Designing a minibinder for an Immunity protein 40 domain

How can a small protein cover a surface where oily side chains, aromatic rings, acidic groups and exposed backbone lie side by side? Burying the nonpolar parts is generally useful, but polar groups that lose their water need new partners. This site on the Immunity protein 40 domain-containing protein of a Deltaproteobacteria bacterium poses that problem to a 63-residue minibinder.

Target sequence: MSKEEVFRVRQVYGPSGTINMRTNGSKKSDAILSVGRWLGDVGINSWALTREQALIALDKLEAEANGILGGDVLAEKSGVLRHNYDNWHCDPEQDESNSAFVFRSIMNTRTYIANYPDTECFFVIVTAL

Starting binder sequence: MIKKITIIDEKTGDVYVVTLEELDESTKSKVFRMIKLNPDAEEVVFYTRLPDGTKVKVIVELQ

Co-folded model of the target and the binder:
């Protein structure tokens, strides 16, 4: 696989092209996730974490009451990280409290990452906050 | 605001324009995760496997 199969994202500066999304969690999650490998050079505005880094990050995110919306798995081949089509998600449920969502999404994510069979992979985690 | 979602079957090249509601929950979740990661983007592109195992390229045009 080549770099052309990595996620590609175009970022456009301009008031008319902006999605009206608000997230305060990226600053706090950035502080926790930045121990990983920055993916900006392949068009992903986040970090790739080893299994060990991801599991430690989950403990810190749980302590911040920050839930996990999901994530993606990247495989490393010849020094290049590429998607391998594996991902997981955990969406808030109707009537679920924030604390219940944090607990459930952290547990699901920890289970997914800890049990992921490939040892040569990296994880991209997307927090709720 | 999502303007258009295009799915391209990587094996056949077949192209489908779909609504958000036509996506399975996993793919829909990934659309929103990619938007969250890239709040200023006009377009997000990602690859995923649909529930039937089909590998696809997904192009989400944003407004």
């Amino acid at each position: 696989m080549s770099k052309e199969e990595v996620f590609r994202v175009r970022q456009v500066y301009g008031p008319s092209g902006t999605i009206n999304m608000r997230t305060n969690g990226s600053k706090k999650s950035d502080a926790i996730l930045s121990v990983g490998r920055w993916l900006g050079d392949v068009g992903i505005n986040s970090w790739a974490l080893t299994r060990e880094q991801a599991l430690i990050a989950l403990d810190k995110l749980e302590a911040e009451a920050n839930g996990i919306l999901g994530g993606d798995v990247l495989a490393e081949k010849s020094g290049v990280l590429r998607h391998n089509y594996d991902n997981w998600h955990c969406d808030p449920e109707q009537d679920e409290s924030n604390s219940a969502f944090v607990f459930r999404s952290i547990m699901n994510t920890r289970t997914y990452i800890a049990n992921y069979p490939d040892t040569e992979c990296f994880f991209v985690i997307v927090t709720a906050l | 605001m999502i303007k258009k979602i295009t799915i391209i079957d990587e094996k056949t090249g077949d192209v489908y324009v779909v609504t958000l509601e036509e996506l399975d929950e996993s793919t829909k979740s990934k659309v929103f995760r990619m938007i969250k990661l890239n709040p200023d983007a006009e377009e997000v592109v990602f690859y995923t496997r649909l529930p039937d195992g089909t590998k696809v390229k997904v192009i989400v045009e944003l407004q």

All structures and outcomes here are computed predictions, with no experiment behind them. Each round alters the reference, meaning the best design so far, and its changes are carried forward only if they are favored. Changes always refer to binder residues.

1. What does S29D/L62E do, adding acidic groups to helix 1 and strand 4? Prediction: The pair is disfavored by the calculation. Binder S29 rests against target H89 and hydrogen-bonds to target D91, whereas D29 has no lasting partner and the binder sits differently. Repulsion from D91 is a plausible cause, although L62E, which makes no steady contact before or after, may contribute.

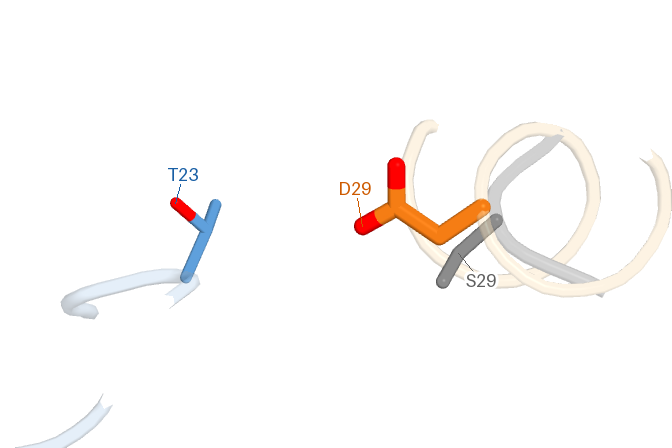
S29D near target T23, with the old binder laid onto the new pose; close-ups show the old side chain gray, the new one orange and target residues blue. In every panel, a dashed line is a polar contact in that particular model; the discussion ignores those that don't recur across predictions.

2. How does K36R/E43R fare? Prediction: The calculation disfavors it. In helix 1, binder K36 lies against target L69 and A128 and hydrogen-bonds to the T127 backbone; R36 also reaches the backbone of target N24 and A128 in a shifted pose. In strand 3, binder E43 has a salt bridge and backbone pairing with target R10, and R43 keeps neither, perhaps because the arginines repel.

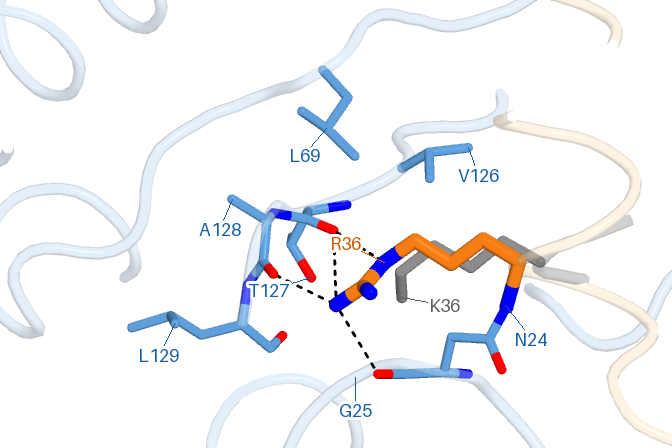
K36R with target N24, L69, T127 and A128.

3. What follows from S26T/F46Y? Prediction: It is strongly disfavored, and the binder can no longer be placed reliably. In the reference, binder S26 in helix 1 hydrogen-bonds to target N87, while binder F46 in strand 3 has no steady target contact. The contacts do not explain why such modest changes cost so much.

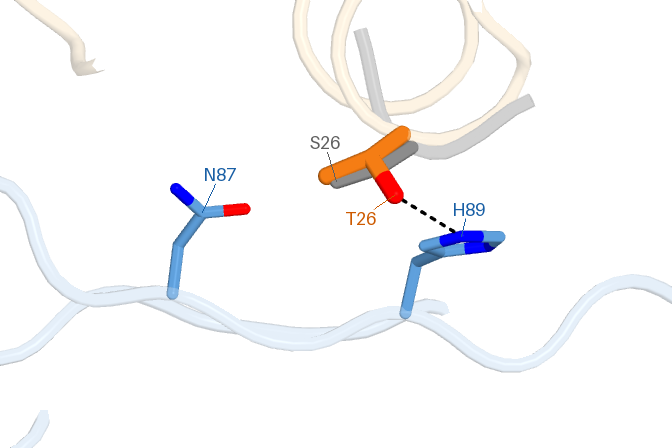
S26T beside target N87 and H89.

4. How does K36R/R49Q compare with the reference? Prediction: This combination is disfavored. Binder R36 hydrogen-bonds to the target backbone from T127 to L129, and Q49 in strand 3 keeps the arginine's contact with target Y85. However, the binder shifts, separating its S29 from target D91 and its Y47 from target Y85. These losses may outweigh the local gains.

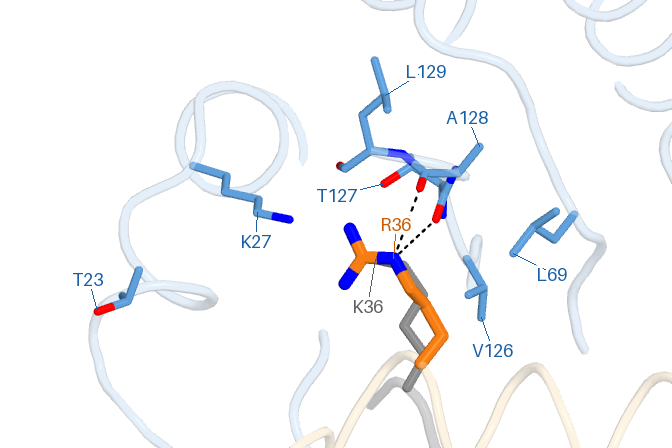
K36R with target L69 and V126 through L129.

5. What happens when A41W/K55W introduces two tryptophans? Prediction: The calculation strongly disfavors them and finds no dependable pose. Binder A41, in a loop, only grazes target R10 and V12, while binder K55 in strand 4 leans on target Y85. One or both positions may lack room for so large a ring.

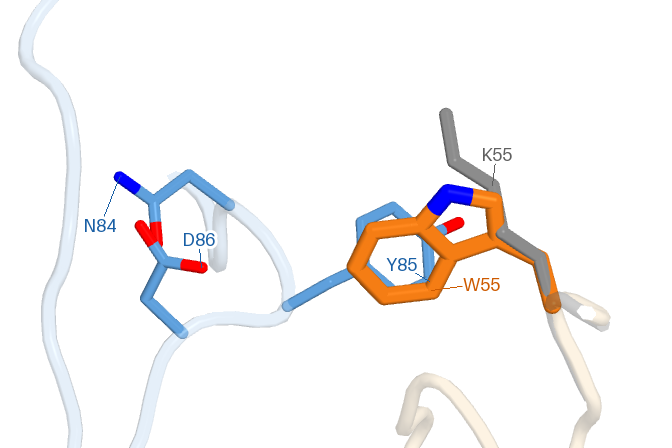
K55W laid onto the earlier design's pose, near target N84, Y85 and D86.

6. What is the effect of K30W alone, in helix 1? Prediction: It is strongly disfavored. Binder K30 forms a salt bridge with target D72, and with tryptophan there the binder's placement becomes uncertain. The change removes charge and adds bulk at once, so this round cannot tell which matters.

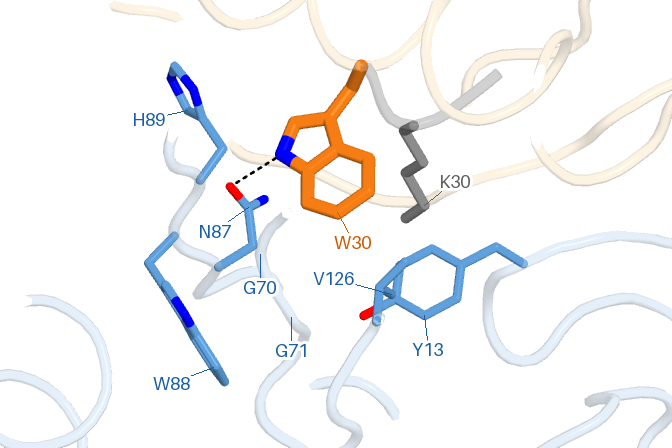
K30W with target G70, G71, N87, W88 and H89.

7. And what of K30R/A41H, which keeps that positive charge? Prediction: This too is strongly disfavored. Binder R30 retains the bridge to target D72 and reaches target H83 and N87, while binder H41 holds no contact. As the pose moves, binder S26 loses its hydrogen bond to N87, and binder R33 and E43 lose their salt bridges to target D72 and R10. The larger arginine may compete with its neighbors for partners.

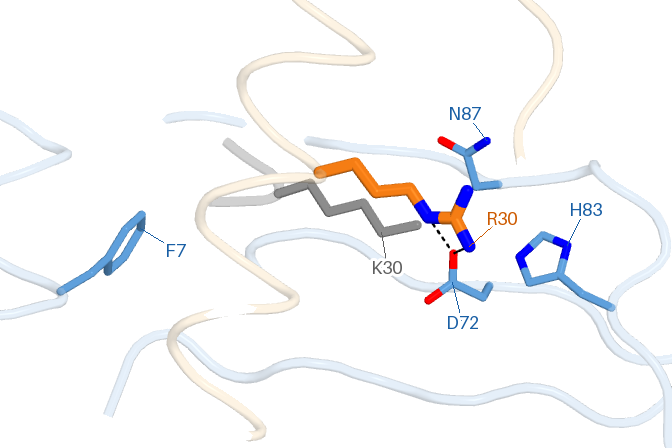
K30R among target F7, D72, H83 and N87.

8. What comes of S26L, exchanging a hydroxyl for a hydrocarbon side chain? Prediction: The change is favored by the calculation and enters the reference. Serine's hydrogen bond to target N87 gives way to leucine lying across target N87, W88 and H89, and binder R33 now hydrogen-bonds to N87. The likely benefit is that more surface is covered while the asparagine still has a polar partner.

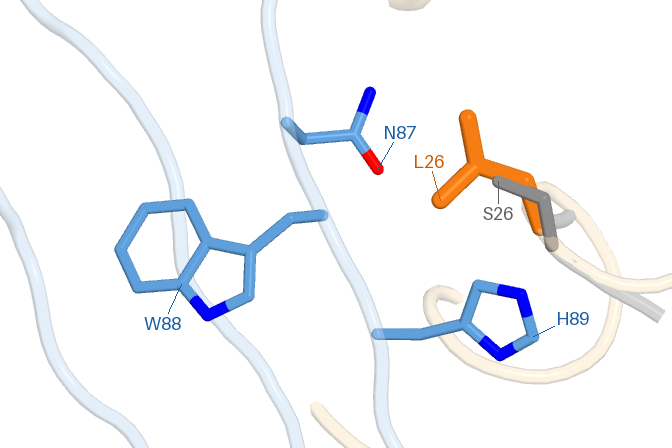
S26L beside target N87, W88 and H89.

9. How does the reference respond to K4R/M34H? Prediction: The pair is strongly disfavored, leaving no trustworthy arrangement of the complex. Neither binder K4 in strand 1 nor M34 in helix 1 touches the target consistently in this reference, so lost contacts offer no explanation.

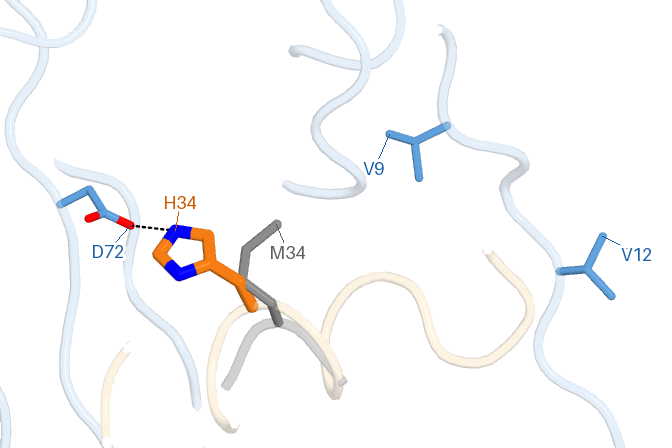
M34H with target V9, V12 and D72.

10. What does K30G/L37M do in helix 1? Prediction: The calculation favors it, and both changes join S26L. Binder G30 gives up the salt bridge to target D72. Binder M37 keeps leucine's backbone hydrogen bond to target N45 and its contact with V126, though not with S46. Elsewhere, the backbone of binder Y47 bonds to target H83, and that of binder R49 pairs with the target's at Y85. Removing the lysine may let strand 3 settle closer, but neither change is tested alone.

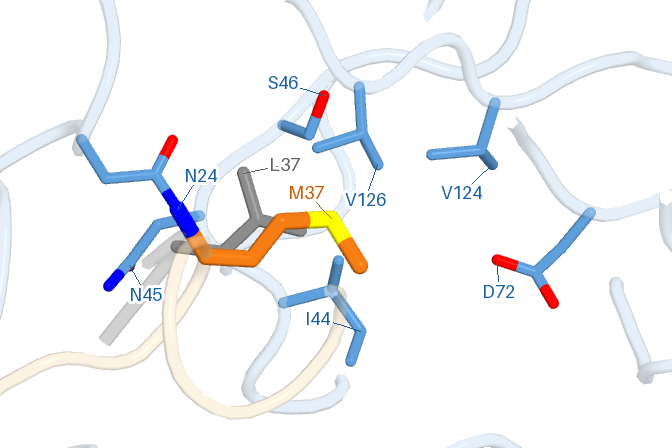
L37M with target N45, S46, V124 and V126.

11. What if R33S/M37T shortens two side chains on that helix? Prediction: The result is strongly disfavored, with no reliable pose. Binder R33 stretches over target L69, G70 and V126, forms a salt bridge with D72, and hydrogen-bonds to N87 and the backbone of G71 and W88. Serine probably cannot span that network, and threonine may not replace methionine against target V126.

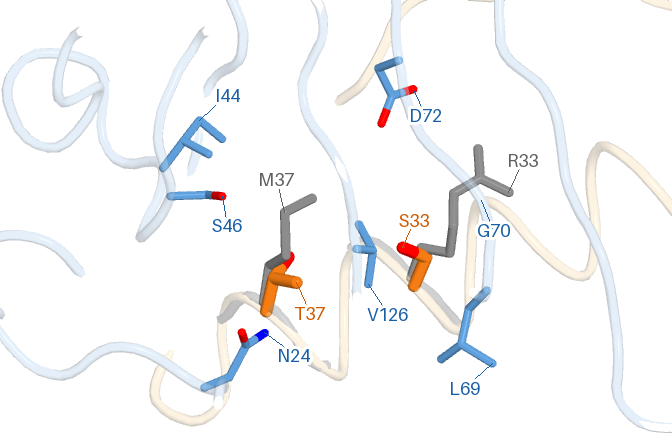
R33S/M37T laid onto the earlier design's pose, near target S46, L69, D72 and V126.

12. Where does R33E/F46W lead? Prediction: The calculation strongly disfavors it and cannot position the binder with confidence. Glutamate would put a negative charge near target D72 and cannot donate the hydrogen bonds that binder R33 supplies. That is a likely cause, although enlarging binder F46, which has no steady target partner, could also disturb the fold.

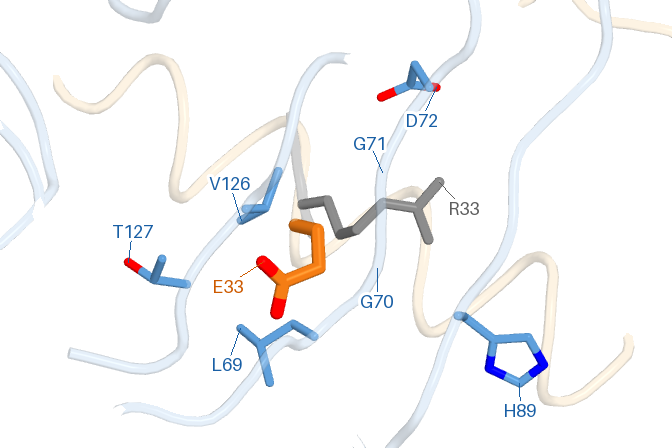
R33E laid onto the earlier design's pose, near target L69, G70, G71 and D72.

13. How is the chemically conservative pair A41S/R49K judged? Prediction: It is strongly disfavored. Binder position 41 has no lasting contact either way. Like the arginine, binder K49 touches target Y85 and bridges to target D86, but the backbone pairing with Y85 disappears as the pose shifts. This suggests that charge alone does not hold the strand in place.

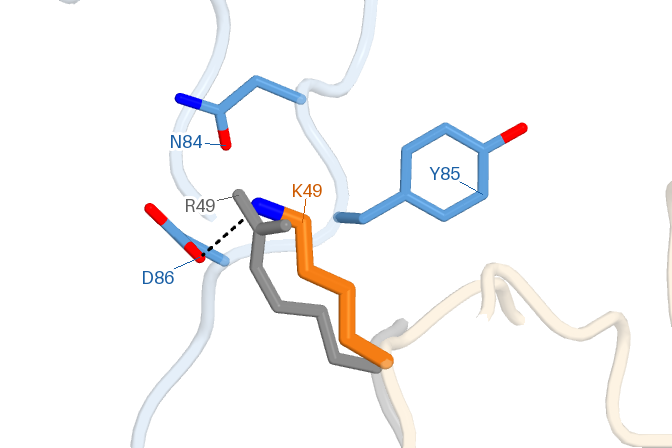
R49K beside target N84, Y85 and D86.

14. What happens with M34Y alone? Prediction: Tyrosine is disfavored here. Where methionine has no steady partner, binder Y34 hydrogen-bonds to target E96 and meets A100, F103 and R104 in a shifted pose. Meanwhile, binder E10 loses its hydrogen bond to target Y85, and binder R33 its links to target D72 and N87. The new contacts seem to come at the expense of more useful ones.

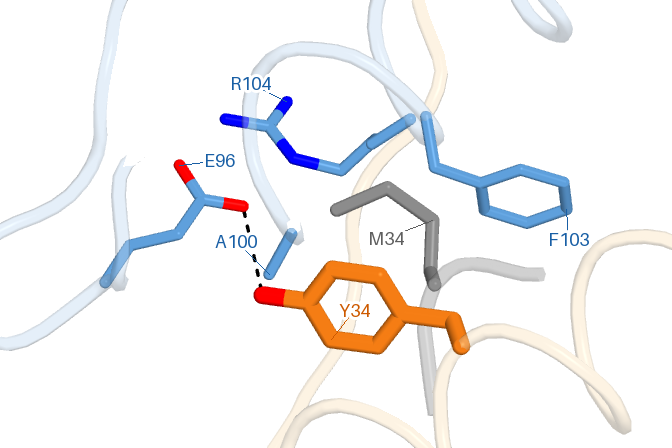
M34Y with target E96, A100, F103 and R104, the old binder laid onto the new pose.

15. What is the verdict on M34H/V44I? Prediction: The pair is favored and becomes part of the reference. Unlike methionine, binder H34 hydrogen-bonds to target D72; position 44 in strand 3 remains without steady contact. The pose adjusts, so binder S29 regains its bond to target D91 and binder K36 reaches the target L129 backbone, while binder Y47 loses its bond to target H83. The contrast with round 9 may arise because K30 no longer occupies D72, but the accompanying change and residue 37 also differ.

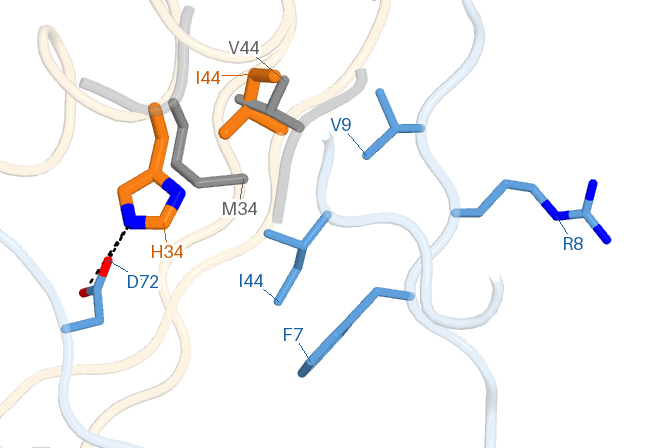
M34H/V44I with target F7, R8, V9, I44 and D72.

16. How does D40W fare in the loop after helix 1? Prediction: The calculation disfavors it by a wide margin. Binder D40 sits against target V12, whereas W40 merely brushes target R22. The binder moves, and although its K28 gains a backbone hydrogen bond to target H89, its L26 leaves target N87 and W88. Bulk in this loop may displace the helix.

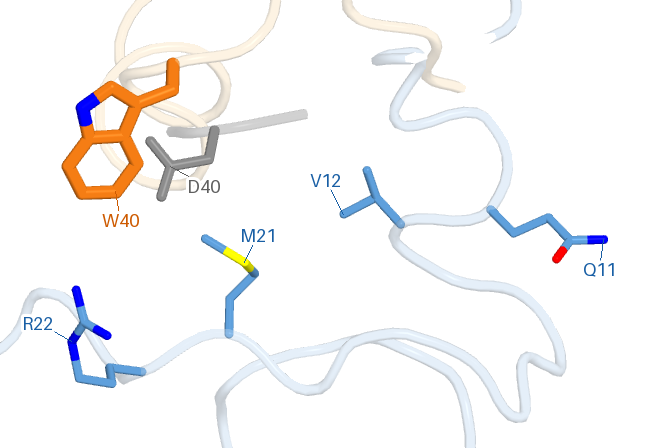
D40W with target Q11, V12, M21 and R22.

17. What results from R33T/D40N, replacing two charged residues with neutral ones? Prediction: The pair is strongly disfavored. Binder T33 still touches target L69 and V126 and bonds to H89, but lacks arginine's hydrogen bonds to target N87 and W88. Binder N40 trades target V12 for a glancing contact with N20, and binder L26 again slips off N87 and W88. Losing arginine's reach probably matters, though D40N may share the blame.

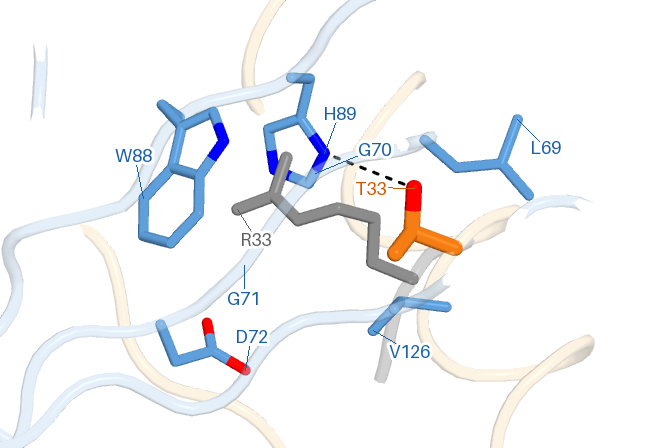
R33T among target L69, D72, W88, H89 and V126.

18. What does E25Y do in helix 1? Prediction: It is disfavored by the calculation. Binder E25 lies near the like charge of target D91, while Y25 only skims target H89 and D91 in a shifted pose. Any relief from repulsion apparently fails to compensate, for reasons the contacts leave unclear.

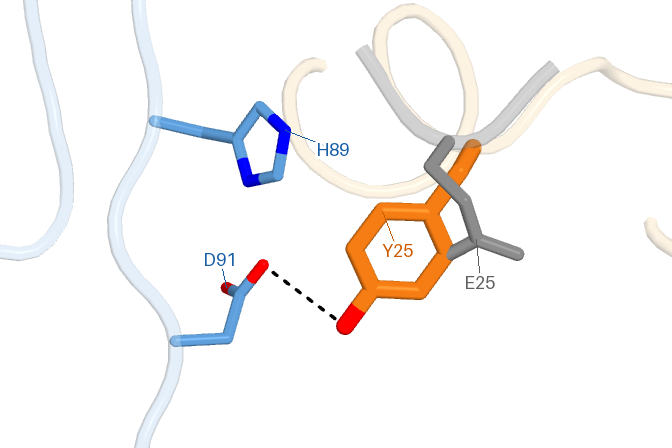
E25Y beside target H89 and D91.

Which design comes out best? It is the reference from round 15, carrying S26L/K30G/M34H/L37M/V44I. The calculation strongly favors it over the start and predicts its interface with confidence.

Final binder sequence: MIKKITIIDEKTGDVYVVTLEELDELTKSGVFRHIKMNPDAEEIVFYTRLPDGTKVKVIVELQ

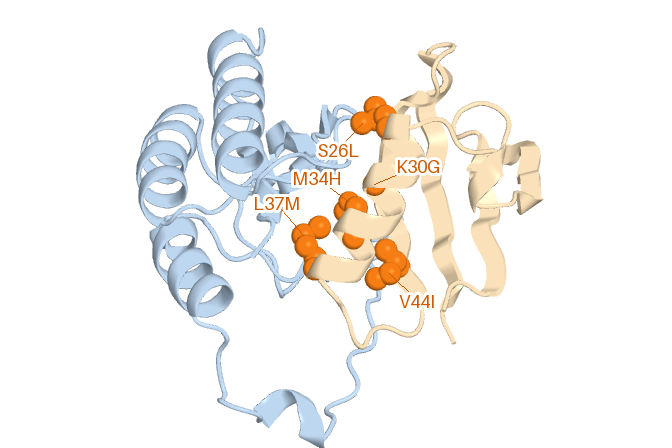
The whole final complex, with the target pale blue, the binder pale orange and side chains that differ from the start as orange spheres.

What does this target want from a binder? The predictions favor a helix that combines nonpolar coverage with well-placed hydrogen bonds. At its center is binder R33, long enough to lie over target L69, G70 and V126 while bonding to N87 and the W88 backbone. Every replacement is strongly disfavored, though each comes with a second change. Leucine at binder position 26, covering target N87 through H89, is the only gain traced to a single change.

The favored helix also has a small polar serine at 29 for target D91, lysine at 36 for the target's terminal backbone, and methionine at 37 against target V126. Glycine at 30 accompanies histidine at 34, which gives target D72 a hydrogen-bond partner. Beyond the helix, binder E10, Y47, R49 and K55 gather around the ring of target Y85, with R49 adding backbone pairing and a salt bridge to target D86. Binder T48 offers a hydrogen bond to target N87, and binder D40 rests on target V12.

The predictions argue against large aromatic residues at binder positions 25, 30, 34 and 40. Less certainly, since the changes come in pairs, they argue against aspartate at 29, arginine at 36, and lysine or glutamine at 49. Overall, they favor side chains that fit while keeping the helix and strand 3 seated over those that gain local contacts but break others across the interface.